Design review of an antibody Fv against a DUF1508 domain-containing protein

The target was a DUF1508 domain-containing protein, or possibly one domain of it. Its site centered on a helical stretch rich in glutamate and serine, bordered by loops and by aromatic residues on nearby strands.

Target sequence: MSAQWTWTYLDADGKPMSGGALVTSGFPSQSEAESWLGEEWRDLADAGVDSVTLHHEDAVVYGPMSLRPAQ

Starting heavy and light chains: VH: QVQLVQSGAEVKKPGASVKVSCKASGYTITDHLMNWMRQAPGQGLEWMGWIVWAAPARTYADKFQGRVTFTLDTSISTAYMELSRLRSDDTAVYYCAREGRIGSGGIYVLDIWGQGTLVTVSS VL: DVVMTQSPLSLPVTLGQPASISCRSSQSLVDSNGNTYLHWYLQKPGQSPQLLIYLVSNRASGVPDRFSGSGSGTDFTLKISRVEAEDVGVYYCMQNLVGPATFGQGTKLEIK

This is the structural model for those sequences.
Amino acid sequence: MSAQWTWTYLDADGKPMSGGALVTSGFPSQSEAESWLGEEWRDLADAGVDSVTLHHEDAVVYGPMSLRPAQ
Amino acid sequence: QVQLVQSGAEVKKPGASVKVSCKASGYTITDHLMNWMRQAPGQGLEWMGWIVWAAPARTYADKFQGRVTFTLDTSISTAYMELSRLRSDDTAVYYCAREGRIGSGGIYVLDIWGQGTLVTVSS
Amino acid sequence: DVVMTQSPLSLPVTLGQPASISCRSSQSLVDSNGNTYLHWYLQKPGQSPQLLIYLVSNRASGVPDRFSGSGSGTDFTLKISRVEAEDVGVYYCMQNLVGPATFGQGTKLEIK
């Protein structure tokens, strides 16, 4: 896979999560990575993901970004 | 059937704030990115940022960082854009637009747009 | 940010004649899979923008086949084979490969 944008995940305790249904393979565009999050955030949250971080190759683009709504 | 309906036109003085609403119907607002753009008179479209569920600072274009806040109220399927410390060059039509999948290949584009909200900033 | 540059910015056309609009990007819009993230929008007078062409050459639903897109890498063209009155408006190219999404300046098409 020649993916360029990837997500990483933290649980509510700030611990990295991996495996299972968590998508760690890359997306070919930033828009597709972000749109995928827009569709899948509820399933991620149900699996215990508290926040996500977007990477482009080795660089952080942004994050951690909470999956909990702002109050 | 899918619609985004925005709040009505606003007239503001410099230094004030404006909050534009964008109500979604025909889909679940939290399942898609919501983008905000603006278009000053006689100018092209300018992207302001997006929100999915939370509105972290990194979802804003650098130009608007510190002045714009995006929020959602999922109970009424409504997104909001608030722009503070208004200047006369903030006069524009403001649009919400969702990012949706198109074609069989799953490509995402801005497929549904609100009708636009004119914000006029004048002294 | 990726700069999108359109030409011409104003395009008066006689009804029934062809029209052509150029768009250039400051960097390649091709992803690692070979897809090119260049899209065209039309904003008719008094309306919000609507998607016309996605991924260089694919027409959105309901878009007549007189509209076609082409190009590669950084150079793109939208063509209208025979301009009709309802084609009046401002045409924008847009990229969403790399955030932030950016638009061209727009090309105002009008009937002369």

All structures were computed, and each outcome reflects a prediction about the interface rather than a measured affinity. Numbering runs sequentially along each chain, and antibody residues are marked heavy or light. Each variant was made from, and compared with, the best design so far, called the template.

1. Heavy Asp31 to Met replaced a CDR-H1 residue that formed a salt bridge with target Arg42. Following this mutation, the complex was predicted to be about equally stable, and the template was kept. The methionine only grazed target Gly38 and Glu39. The salt bridge therefore seemed dispensable, as can happen when water competes for a pair of charges.

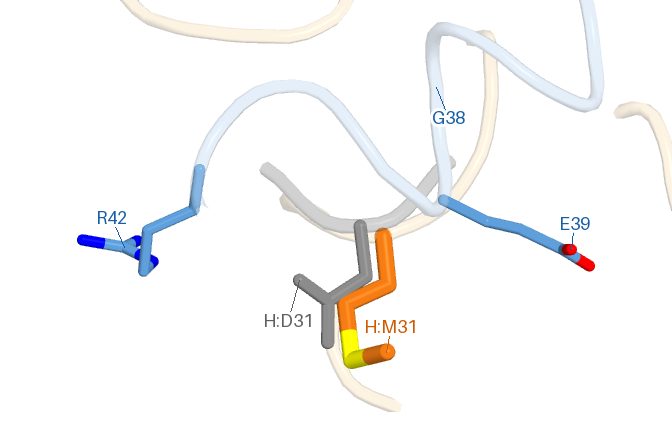
Heavy Asp31 to Met, with the old side chain in gray, the new one in orange, and target Gly38, Glu39 and Arg42 in blue. Each close-up shows one of several predicted models, with close polar atoms joined by dashes; a bond that most other predictions lack is treated as absent in the text.

2. Heavy Trp50 to Tyr and heavy Arg58 to Glu were made together in CDR-H2. The tryptophan had rested against target Glu34, Tyr62 and Met65, while the arginine had no consistent partner. Set against the template, the variant's predicted affinity came out behind, and neither mutation was kept. The antibody could not be placed reliably on the target, so contacts offered no explanation. A smaller ring may have covered less surface, or a new negative charge may have suited this acidic site poorly.

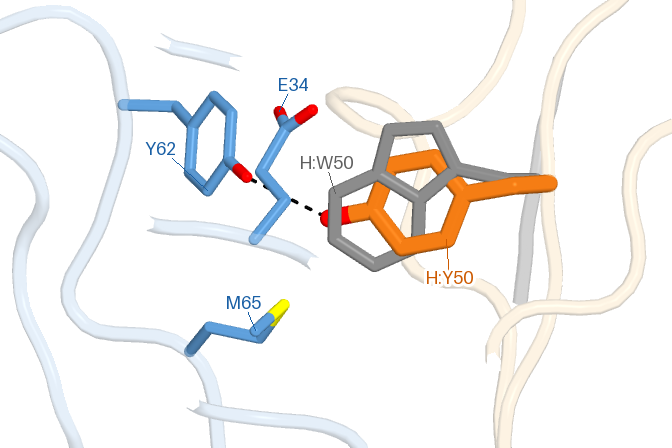
Heavy Trp50 to Tyr, shown with target Glu34, Tyr62 and Met65.

3. Light Tyr37 to Phe removed the hydroxyl from a CDR-L1 residue that lay against target Ser29 and Glu32 and hydrogen-bonded to the latter. Under this mutation, predicted affinity moved downward, and the tyrosine stayed. The modelled arrangement was too uncertain to assign new contacts. Because phenylalanine keeps the ring but cannot donate that hydrogen bond, the hydroxyl probably mattered.

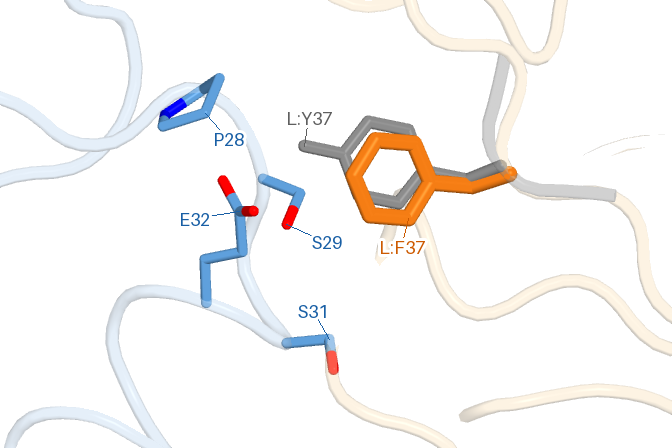
Light Tyr37 to Phe, shown with target Pro28, Ser29, Ser31 and Glu32.

4. Heavy Arg58 to Lys exchanged one positive side chain for another at a position with no lasting target contact. The variant was predicted to associate about as readily as the template, which remained unchanged. The lysine merely brushed target Met65, suggesting that a conservative change at the rim of the interface had little to gain or lose.

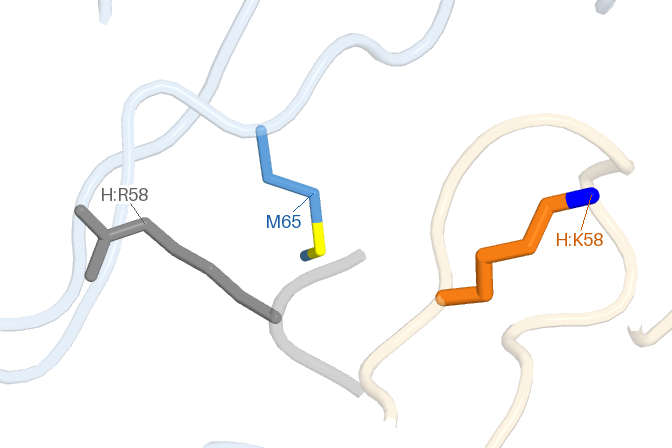
Heavy Arg58 to Lys near target Met65, with the old binder laid onto the new pose.

5. Light Asp31 to Gly removed a CDR-L1 side chain that sat against target Pro28. Swapped into the template, the change greatly boosted predicted binding, and it was carried forward. The glycine made only faint contact with target Ser2 and Pro28, while light Asn33 now settled against that proline. Glycine's backbone freedom may have let the loop fit better, and shedding a negative charge near an acidic target may also have helped.

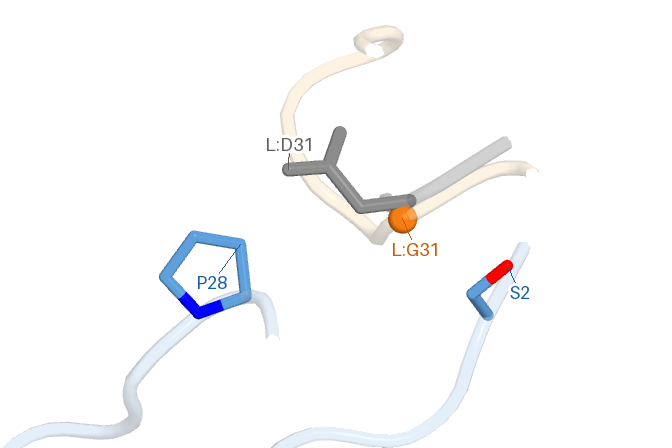
Light Asp31 to Gly, shown with target Ser2 and Pro28.

6. Heavy Asp31 to Tyr was paired with light Leu97 to His. The aspartate had formed the salt bridge with target Arg42; the leucine, in CDR-L3, had touched target Trp5 and Ser29 and shared a backbone hydrogen bond with target Gln30. The net result was poorer predicted binding, and both mutations were dropped. The tyrosine lay against target Glu39, with the salt bridge gone. The histidine preserved the leucine's contacts and added a hydrogen bond to the backbone of target Pro28. The cost could have come from tyrosine's bulk or from partly burying a polar histidine, but the two were not separated.

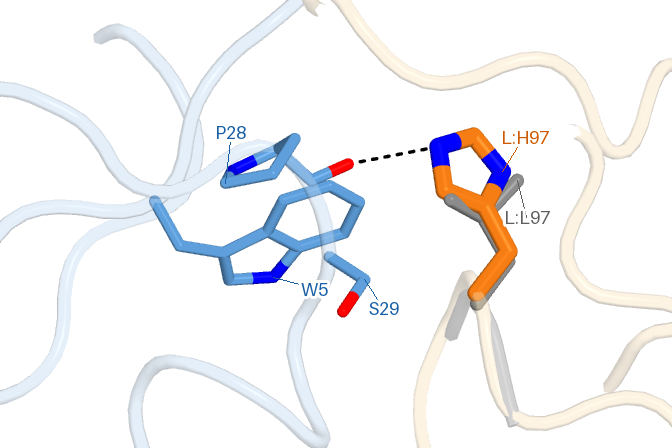
Light Leu97 to His, shown with target Trp5, Pro28 and Ser29.

7. Heavy Arg58 to Ala was combined with light Leu97 to Tyr. In the template, the arginine just reached target Met65, and the leucine met target Trp5 and Ser29 while bonding through its backbone to target Gln30. Following these mutations, the modelled complex was more stable, and both entered the template. The new residues kept the same partners, so the contacts did not explain the gain. A broader ring beside target Trp5 or the removal of a long, little-used side chain might have helped, but neither could be credited alone.

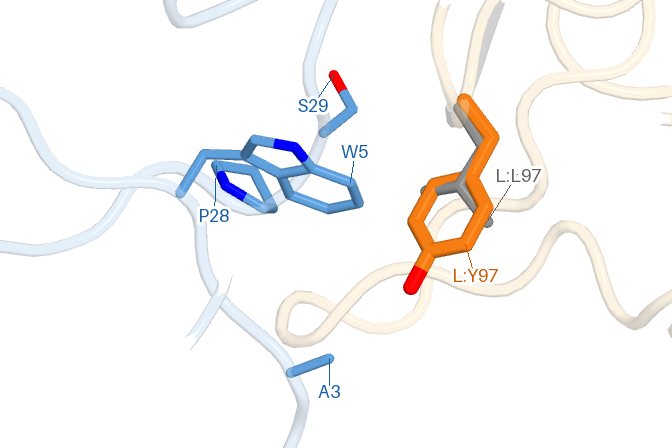
Light Leu97 to Tyr, shown with target Ala3, Trp5, Pro28 and Ser29.

8. Heavy Ile107 to Val came with light Gly99 to Leu. The isoleucine, in CDR-H3, had skimmed target Glu32, and the glycine, in CDR-L3, had hydrogen-bonded through its backbone to target Gln30. This variant's computed affinity came out far behind the template's, and it was set aside. The valine still skimmed target Glu32. The leucine kept the backbone bond and pressed against target Gln30 and Glu34, but light Asn96 lost a bond between its backbone and that of target Ser31. Crowding by the leucine seemed the likelier cause, although this pair alone could not establish it.

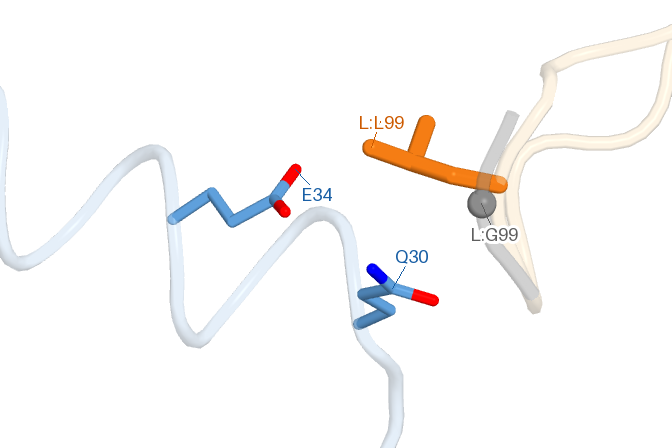
Light Gly99 to Leu, shown with target Gln30 and Glu34.

9. Light Gly99 to Lys put a long, positive side chain where glycine had offered its backbone to target Gln30. Predicted affinity moved sharply downward, and the glycine was retained. The lysine kept that hydrogen bond, lay along target Gln30 and formed a salt bridge with target Glu34. Heavy Glu99 gained a hydrogen bond to target Ser35, while light Asn96 again lost its bond to the backbone of target Ser31. The added contacts apparently could not make up for losing glycine, whose small size or backbone geometry may have been needed to seat the loop.

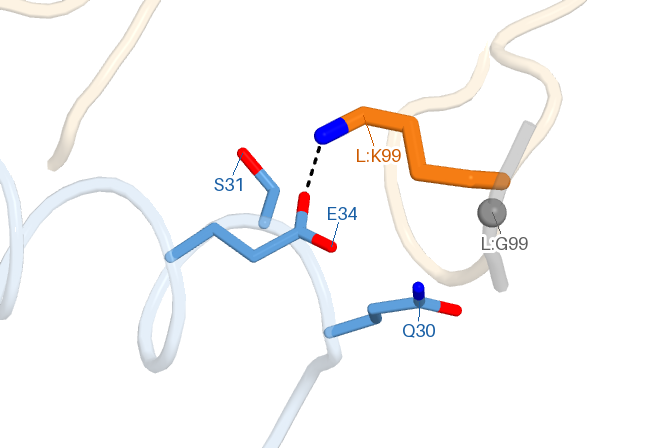
Light Gly99 to Lys, shown with target Gln30, Ser31 and Glu34.

10. Heavy Asp31 to Tyr and heavy Arg101 to Tyr replaced residues that formed salt bridges with target Arg42 and Glu39, respectively. The variant was predicted to associate far less readily than the template and was not taken forward. No dependable binding geometry emerged, leaving the new contacts unknown. Since methionine had been tolerated at heavy position 31, losing the CDR-H3 arginine's charge pair was a plausible cause. However, heavy Tyr31 had also appeared in the lower-ranked variant 6 and may have contributed.

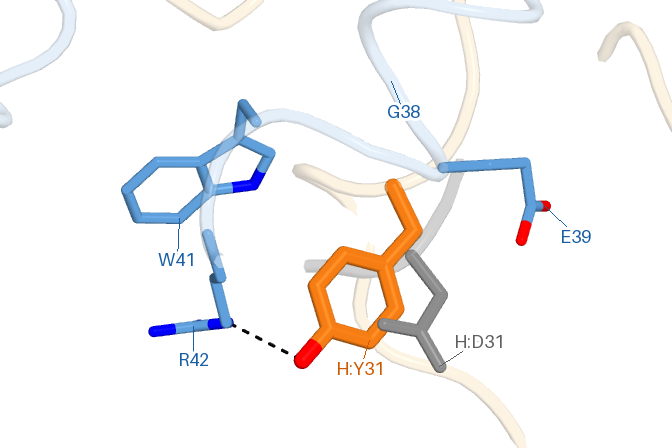
Heavy Asp31 to Tyr, shown with target Gly38, Glu39, Trp41 and Arg42.

11. Light Ala101 to Arg lengthened a CDR-L3 residue that had no regular contact with the target. Introduced into the template, it boosted predicted binding and was adopted. The arginine formed a salt bridge with target Glu34, and heavy Ala55 gained a backbone hydrogen bond with target Ala70. The likely benefit was a complementary charge delivered from a position with room for it. The bond between the backbones of light Asn96 and target Ser31 disappeared here too, so its loss alone was unlikely to explain variants 8 and 9.

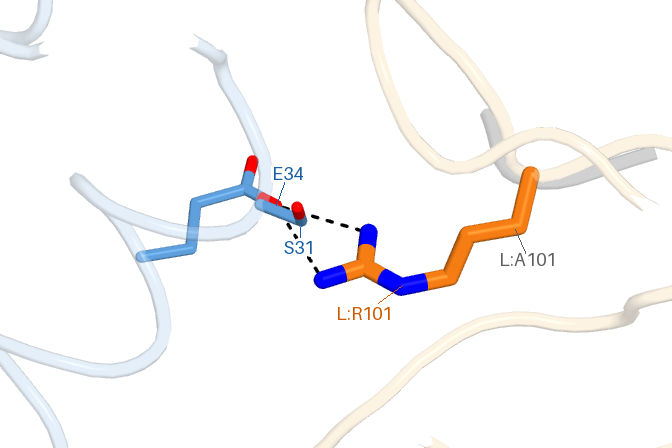
Light Ala101 to Arg, shown with target Ser31 and Glu34.

12. Light Tyr37 to Glu replaced the ring that contacted target Ser29 and Glu32, along with its hydrogen bond to that glutamate. On balance, modelled binding was poorer, and the template stood. The new side chain touched and hydrogen-bonded to target Ser29 but brought its negative charge close to target Glu32. Heavy Ala55 also lost its bond to target Ala70. Exchanging a hydrogen-bond donor for a repelling charge probably accounted for the decline.

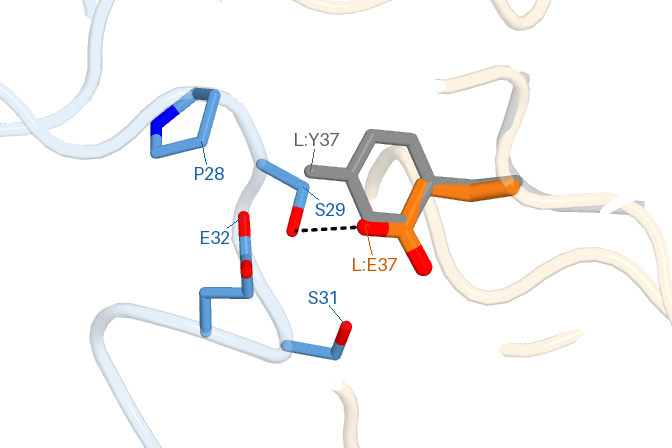
Light Tyr37 to Glu, shown with target Pro28, Ser29, Ser31 and Glu32.

13. Heavy Leu33 to Arg changed a CDR-H1 residue nestled against target Glu34 and Ser35. Following the mutation, the complex was computed to be less stable, so the leucine stayed. The arginine formed a salt bridge with target Glu34 and a hydrogen bond to target Ser35, and heavy Pro56 came against target Pro69 and Ala70. In exchange, heavy Trp50 lost its hydrogen bond to target Glu34, heavy Ala55 its bond to target Ala70, and heavy Thr59 its contact with target Tyr62. The longer side chain seemed to disturb CDR-H2 while engaging a glutamate already paired with light Arg101.

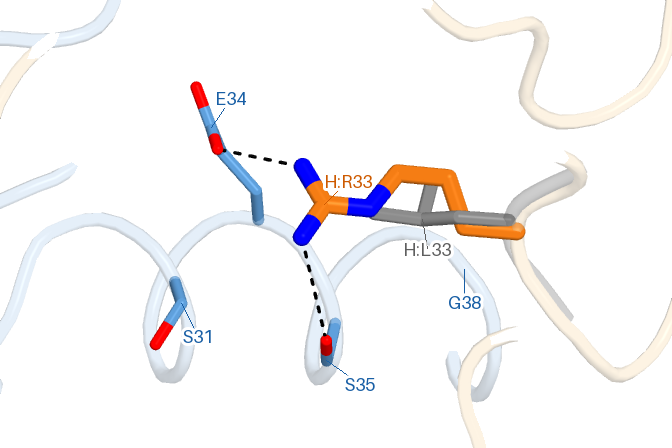
Heavy Leu33 to Arg, shown with target Ser31, Glu34, Ser35 and Gly38.

14. Light Tyr37 to Thr was made with light Tyr97 to Phe. The first tyrosine had touched target Ser29 and hydrogen-bonded to target Glu32; the second had met target Trp5 and Ser29, with a backbone bond to target Gln30. The variant's expected affinity came out behind the template's, and neither mutation was retained. Phenylalanine preserved the contacts at its position, whereas threonine scarcely reached target Ser29 and no longer engaged target Glu32. Light Asn96 regained its bond to the backbone of target Ser31, and heavy Ala55 lost its bond to target Ala70. Threonine was the more probable cause, consistent with the other replacements of light Tyr37.

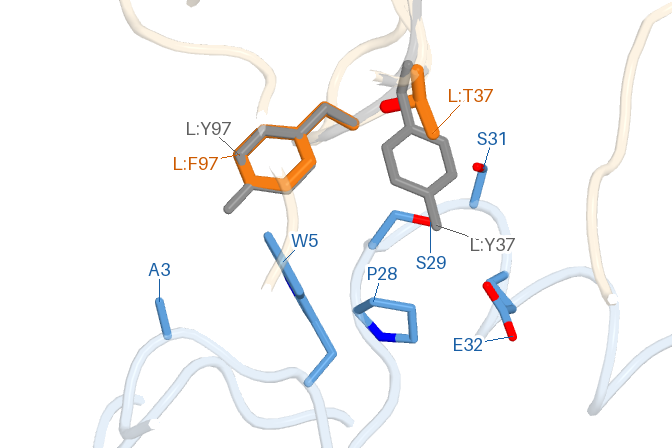
Light Tyr97 to Phe and light Tyr37 to Thr, shown with target Ala3, Trp5, Pro28, Ser29, Ser31 and Glu32.

15. Light Tyr97 to Leu and light Val98 to Asn altered neighbors that both leaned on target Trp5, with the tyrosine also contacting target Ser29 and Gln30. Under these mutations, predicted affinity hardly moved, and the template was kept. Both replacements maintained those contacts, though light Ser32 no longer rested on target Gln4. This patch appeared to tolerate different side chains, which cautioned against attributing the gain in variant 7 to tyrosine alone.

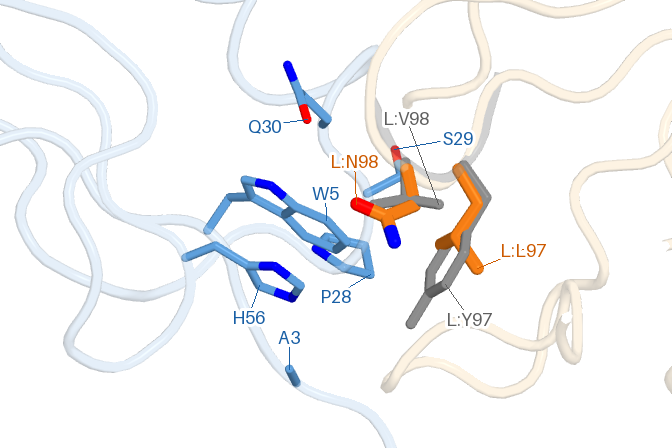
Light Tyr97 to Leu and light Val98 to Asn, shown with target Ala3, Trp5, Pro28, Ser29, Gln30 and His56.

16. Light Gly99 to Leu, now made alone, replaced the glycine whose backbone bonded to target Gln30. The variant was expected to associate much less readily than the template and was discarded. The leucine again kept the bond and pressed against target Gln30 and Glu34, while heavy Ala55 lost its bond to target Ala70. Leucine was thus sufficient for a large predicted loss. Together with the lysine result, this suggested that the loop could not comfortably accommodate a bulky side chain here.

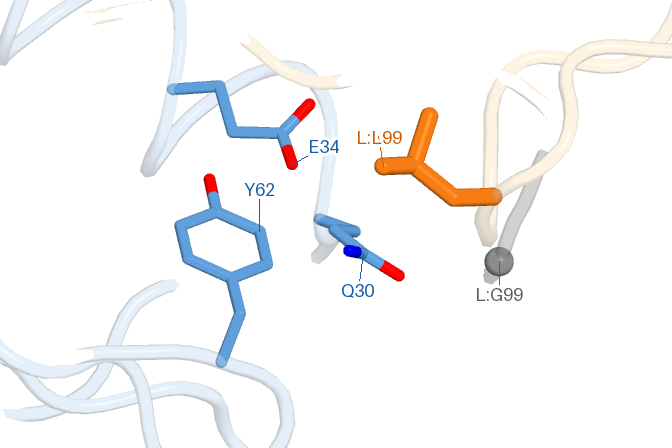
Light Gly99 to Leu, shown with target Gln30, Glu34 and Tyr62.

The best design overall was variant 11, which carried heavy Arg58 to Ala, light Asp31 to Gly, light Leu97 to Tyr and light Ala101 to Arg. Its predicted binding was far better than that of the start, and its interface was modelled with confidence.

Final heavy and light chains: VH: QVQLVQSGAEVKKPGASVKVSCKASGYTITDHLMNWMRQAPGQGLEWMGWIVWAAPAATYADKFQGRVTFTLDTSISTAYMELSRLRSDDTAVYYCAREGRIGSGGIYVLDIWGQGTLVTVSS VL: DVVMTQSPLSLPVTLGQPASISCRSSQSLVGSNGNTYLHWYLQKPGQSPQLLIYLVSNRASGVPDRFSGSGSGTDFTLKISRVEAEDVGVYYCMQNYVGPRTFGQGTKLEIK

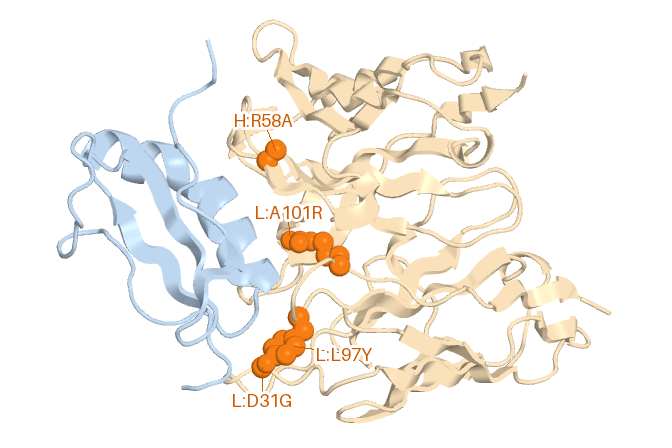
The whole final complex, with the target in pale blue, the binder in pale orange, and side chains that differ from the start as orange spheres.

The predictions favored a binder that met the target's helical glutamates with hydrogen-bond donors and well-placed positive charges. Light Tyr37 served target Glu32, light Arg101 and heavy Trp50 served target Glu34, and heavy Arg101 and Tyr108 served target Glu39. Support was clearest for the two light residues, since heavy Trp50 and Arg101 were changed only in double mutants and heavy Tyr108 was never varied. Also untested were heavy Trp53, against target Trp41 and Pro69, and light Asn96, hydrogen-bonded to target Ser31.

Around these contacts, the models preferred glycine at light positions 31 and 99 and leucine over arginine at heavy position 33. They allowed some latitude at heavy positions 31 and 58 and at light positions 97 and 98 beside target Trp5. They argued against bulk at light position 99, acidic side chains at light positions 31 and 37, and removal of the light Tyr37 hydroxyl. Of the new salt bridges to target Glu34, only the one from light position 101 improved predicted binding, so added charge was favored where it appeared to leave the surrounding fit largely intact.